The target is a bacterial MIP18 family-like domain-containing protein.

Target sequence: MSDEDLVYEVLKECYDPEIPLNVVDLGLIYEVKANTDSVDIKMSVTSPACPSGTVIAGDIQKKLTEAGFPTPKVQIVMEPAWSPQRISEAGRKALGI

Starting minibinder sequence: HHHLSRRERIRIALRMHRQHLRNLQRLFRLLRDRAQRLEAAGGDPETLRKVRRSLIDAREKIRQVRRIIAALEQ

In silico complex, binder last:
Amino acid sequence: MSDEDLVYEVLKECYDPEIPLNVVDLGLIYEVKANTDSVDIKMSVTSPACPSGTVIAGDIQKKLTEAGFPTPKVQIVMEPAWSPQRISEAGRKALGI
Amino acid sequence: HHHLSRRERIRIALRMHRQHLRNLQRLFRLLRDRAQRLEAAGGDPETLRKVRRSLIDAREKIRQVRRIIAALEQ
């Protein structure tokens, strides 16, 4: 088990405010790097017009800090654009699609 | 907006809460393992306190989700 595995399980507690699915299964997490002195997260949003990215990023930072990770940093990117094809198999099953 | 029967809504909710329960149980195990490693290594006391608080929170969430599942199964 790696610190990266724990990071992903923490991220599964972070939900999109509009789609009832965690950010990992929704396919919003593009990259996770668990470094010695930081955790770097690269993520996107389901819509570029929606301000939910900062809310999600704040939730991620809070929960990773509570899990004892040093200095979580979340970068929100618009490219590559998110699409529904990024939803995981588990997410599709949970949504019934 | 698609109309679902009550039975269909319950089935979808059960699926979602059962998946959430599995995620919480995995999270609890990983946090417990992290706390054990920190204790064994004489790790940073502040980090250990945060991890232990997260364990308590995860256990309480597990109890809450189990109650929701039980209510939906009735």

All structures and effects on binding described here are computed predictions, plausible but not measured.

With R34F in place, the binder of the first trial is predicted to fall far short of the starting design, which serves as the baseline. Binder R34, on helix 1, forms a salt bridge with target D3, lies against target L6 and F69, and hydrogen bonds to the backbone of target G68. Phenylalanine can make neither polar interaction, a likely reason for the loss, although the variant cannot be placed reliably on the target. R34 stays.

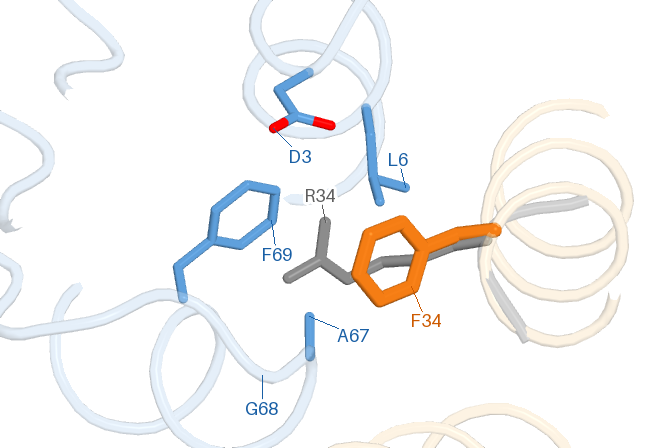
R34F laid onto the baseline pose, with the old side chain in gray, the new one in orange, and target D3, L6, G68 and F69 in blue. Throughout, dashed lines are the polar contacts of just the one model drawn; the text goes by what most predictions agree on, which may be fewer bonds.

Should L31I and R34W be made together, as in trial 2, recognition of the target is expected to deteriorate. Both original binder residues touch target L6, and the new contacts are uncertain. Tryptophan cannot pair its charge with target D3 as arginine does, being neutral, and isoleucine alters the shape beside L6. Either could be responsible, and neither is kept.

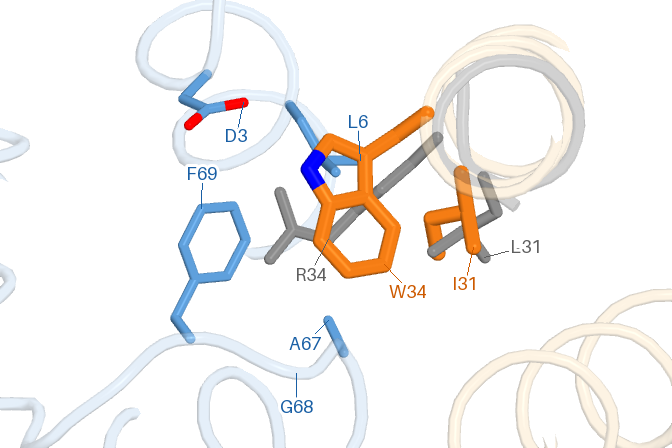
L31I and R34W superimposed on the baseline pose near target D3, L6, A67, G68 and F69.

The predicted affinity for S54T, in trial 3, is essentially unaltered. Binder S54, on helix 2, hydrogen bonds to the backbone of target E66, and threonine makes the same bond. The shared hydroxyl appears to suffice, with the extra methyl group adding little. The baseline retains serine.

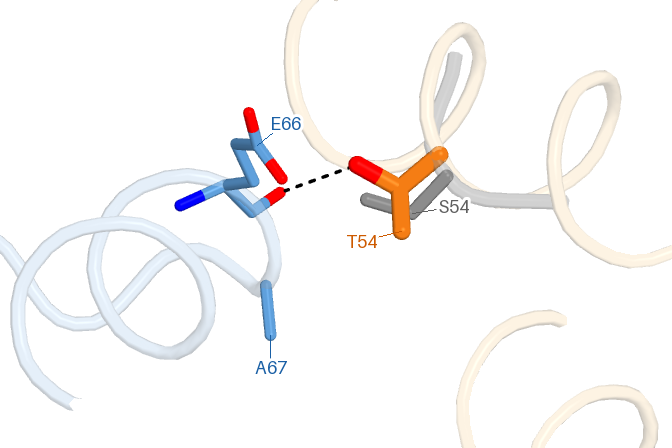
S54T beside target E66 and A67.

Trial 4 compares L24Y with the baseline, and the computed outcome is strongly negative for binding. Binder L24, on helix 1, rests against target E13, whereas the tyrosine variant has no dependable bound arrangement. A large, rigid ring may fit poorly beside this glutamate while offering no complementary charge. The substitution is dropped.

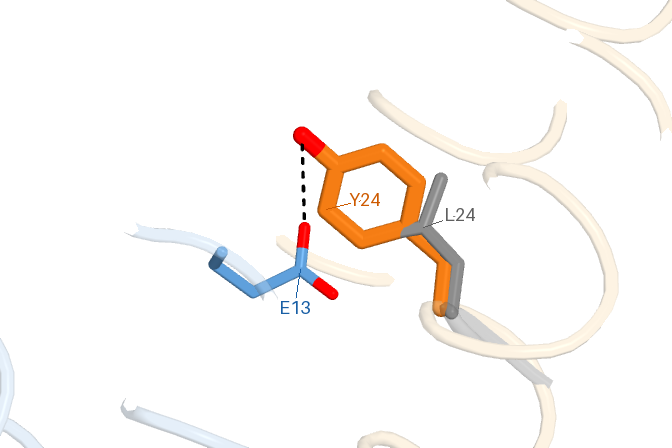
L24Y next to target E13.

In trial 5, it seems from the prediction that the L30F variant binds less strongly than the baseline. Binder L30, on helix 1, nestles among target M1, D5, L6 and E9. Where phenylalanine would sit is unresolved, but since it is also hydrophobic, size or shape is the likelier difficulty. Leucine remains.

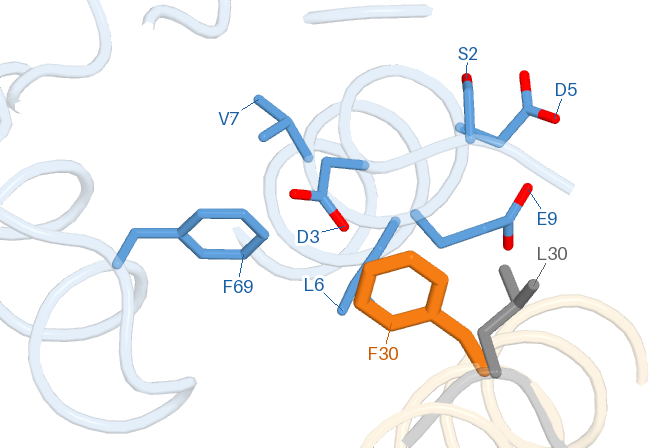
L30F laid onto the baseline pose among target residues including D5, L6 and E9.

Trial 6 evaluates R34L, and this binder is predicted to bind far more weakly than the baseline. No reliable complex emerges. Leucine might imitate the arginine's nonpolar contact with target L6 and F69, but not its bonds to D3 and G68. With phenylalanine faring similarly, those polar interactions look important, and R34 is retained.

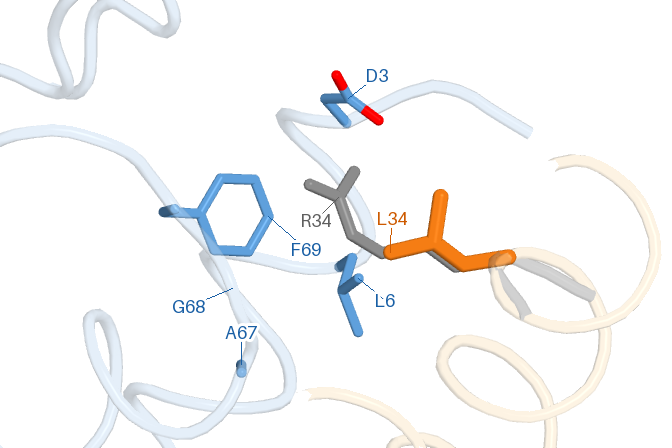
R34L overlaid on the baseline pose with target D3, L6, G68 and F69.

With R53N and I56V in place in trial 7, the binder is predicted to outbind the baseline by a wide margin. Both positions lie on binder helix 2, and neither touches the target consistently before or after substitution, so the contacts do not explain the gain. An effect on the binder's own fold is conceivable, but neither substitution can be credited alone. Both enter the new baseline.

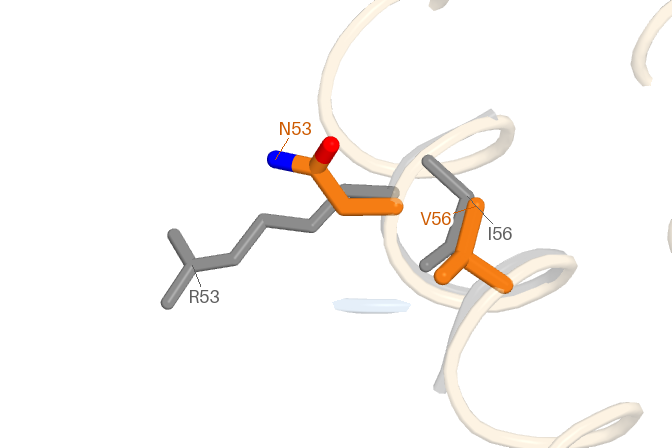
R53N and I56V, with no target residue close enough to be drawn.

Should L24F and R37F be introduced, as in trial 8, modelled recognition of the target deteriorates sharply. On binder helix 1, L24 contacts target E13 and R37 forms a salt bridge with target D3. The variant, whose placement is uncertain, puts an uncharged ring at each of these positions facing acidic residues. Added bulk, lost charge or both may be to blame, and the pair is discarded.

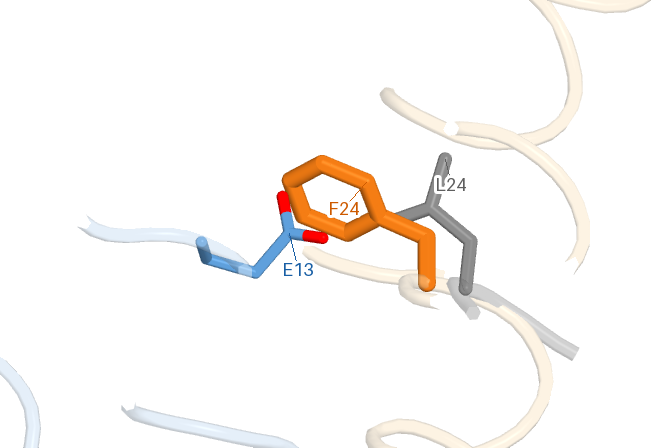
L24F laid onto the baseline pose beside target E13.

Predicted affinity for L30V, in trial 9, is severely compromised. The variant yields no trustworthy contacts, but valine is probably too short to reach across target M1, D5, L6 and E9 as leucine does, and it is less favorable in a helix. Since both a larger and a smaller hydrophobic residue lose ground, this site appears to select for shape. L30 stays.

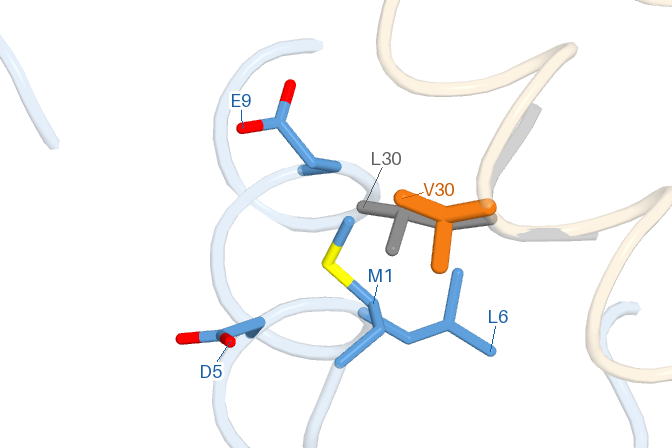
L30V with target M1, D5, L6 and E9.

Trial 10 sets R26L against the baseline, with a computed outcome that is strongly negative for binding. In the baseline, R26 on binder helix 1 lies along target E9 and forms salt bridges with target D5 and E9. Leucine preserves the packing against E9 but loses the bridges, which suggests that charge pairing is the arginine's main contribution. R26 is kept.

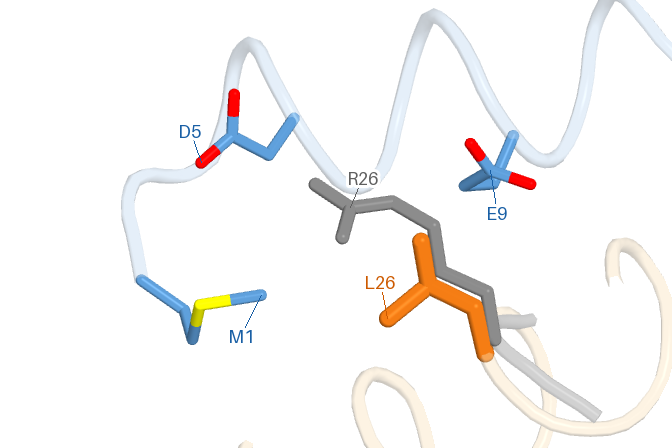
R26L near target M1, D5 and E9.

It seems that the variant combining I12T and L30F, in trial 11, has much lower predicted affinity than the baseline. Binder I12, on helix 1, only grazes target A94, while L30 sits against target M1, D5, L6 and E9. The variant's binding mode is unclear. L30F was unfavorable alone and probably contributes, but the baseline has since changed, so the effect of I12T cannot be separated. Neither is carried forward.

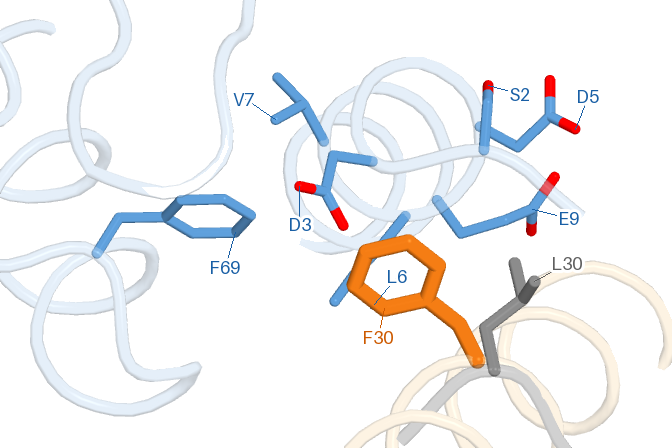
L30F superimposed on the baseline pose near target D5, L6, E9 and F69.

Trial 12 evaluates L24K, and this binder is predicted to bind more strongly than the baseline. Where leucine merely touches target E13, lysine forms a salt bridge with it. A flexible, positive side chain plausibly suits this glutamate better than leucine or an aromatic ring does. Elsewhere, binder H20 moves its hydrogen bond from target E13 to Y15, and binder R37 gains one to target S2. L24K joins the baseline.

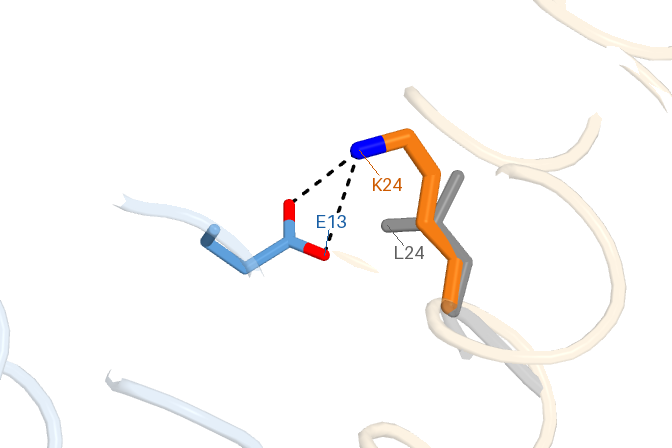
L24K beside target E13.

With L55M in place in trial 13, the binder appears roughly to match the baseline in predicted binding. Neither side chain at this position on binder helix 2 makes lasting contact with the target. The hydrogen bond from binder R37 to target S2 disappears, apparently at little cost. The baseline is unchanged.

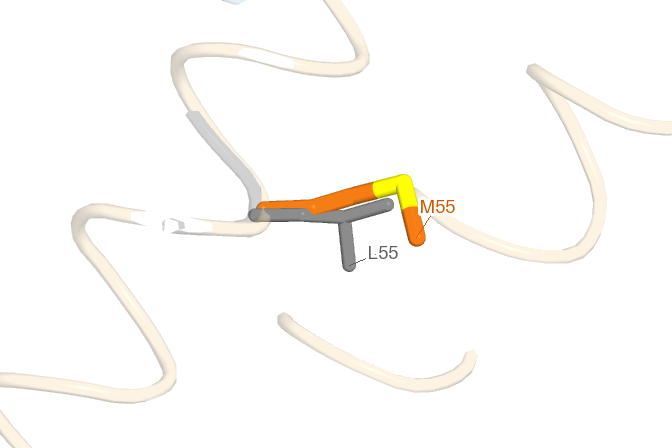
L55M, with no target residue near enough to be shown.

Should R15Q and L30F be combined, as in trial 14, recognition of the target is expected to deteriorate greatly. Binder R15, on helix 1, leans on target K93 and hydrogen bonds to its backbone, whereas Q15 has no persistent target partner. The binder also docks differently: F30 meets target P20 and L95, where L30 met D5, L6 and E9. Poor accommodation of the ring at the original site would fit the earlier trials, though R15Q may contribute. Both are set aside.

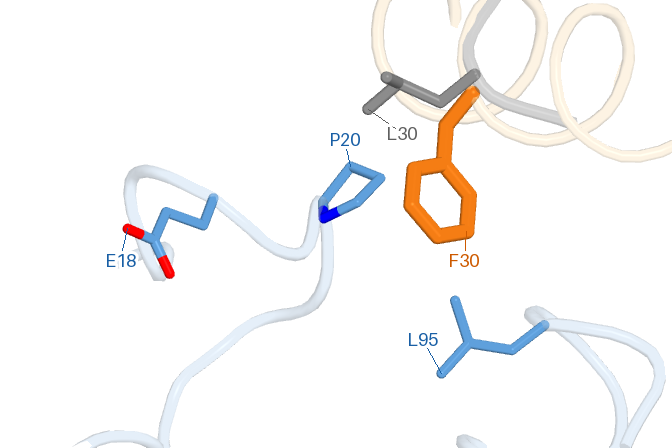
L30F with the old binder laid onto the new pose, near target E18, P20 and L95.

Predicted affinity for R15V, in trial 15, is improved. Valine gives up the hydrogen bond to the backbone of target K93 but still rests against that residue. Nearby, binder I12 gains contact with target G96, binder M16 with target A94, and binder Q19 forms a hydrogen bond to the backbone of target A90. A compact, neutral side chain may let this part of helix 1 settle closer, while removing a positive charge beside a lysine. R15V enters the baseline.

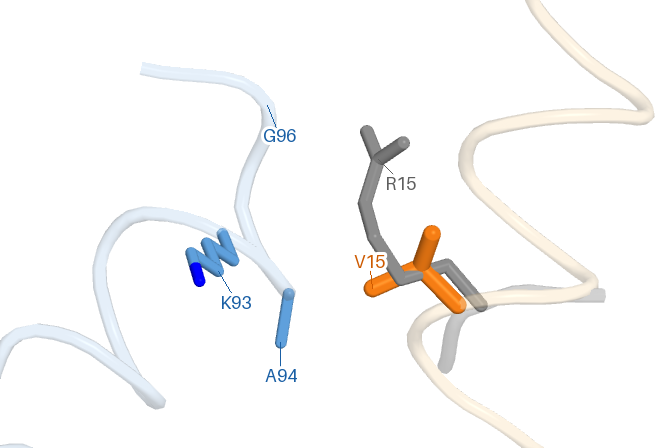
R15V with target K93, A94 and G96.

Trial 16 compares L55M with this updated baseline, and the computed outcome is about flat for binding. Again, neither leucine nor methionine at binder position 55 engages the target steadily, which is consistent with so little change. Leucine is retained.

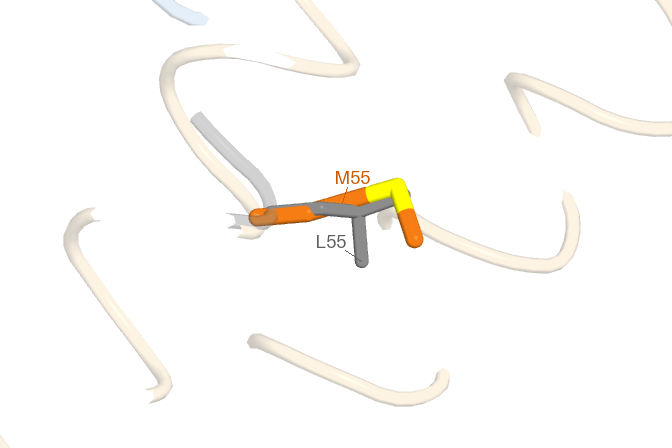
L55M, with no target residue within drawing range.

The best design overall is that of trial 15. It carries R15V, L24K, R53N and I56V, has a confidently modelled interface, and is predicted to bind far better than the starting design.

Final sequence: HHHLSRRERIRIALVMHRQHLRNKQRLFRLLRDRAQRLEAAGGDPETLRKVRNSLVDAREKIRQVRRIIAALEQ

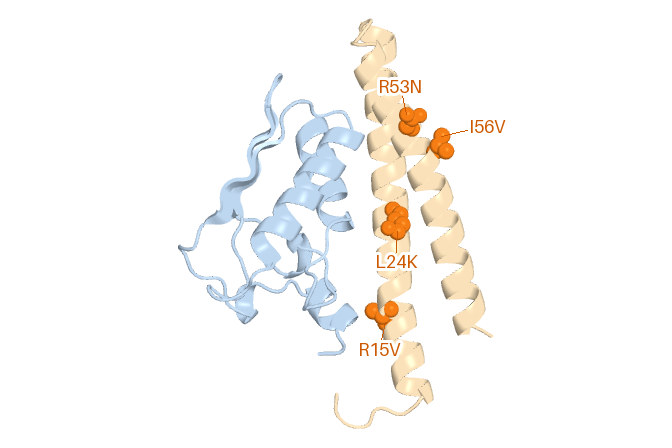
The final complex, with the target in pale blue, the binder in pale orange, and the side chains from R15V, L24K, R53N and I56V as orange spheres.

Against this target, the predictions favor a binder whose helix 1 meets acidic residues with long, positive side chains: K24 for target E13, R26 for target E9, and R34 and R37 for target D3. Among these, binder L27, L30 and L31 supply packing around target L6, E9 and V10, with leucine preferred at position 30 over both phenylalanine and valine. The roles of L27, L31 and R37 rest mainly on modelled contacts, since none is varied alone.

Near target K93, the predictions favor compact, nonpolar valine over arginine at binder position 15. On helix 2, either serine or threonine at position 54 can reach the backbone of target E66, and N53 with V56 is favored as a pair for reasons the contacts do not reveal. The changes to avoid, by these predictions, are hydrophobic replacements for binder R26 or R34, an aromatic ring facing target E13, and a bulkier or shorter side chain in place of binder L30.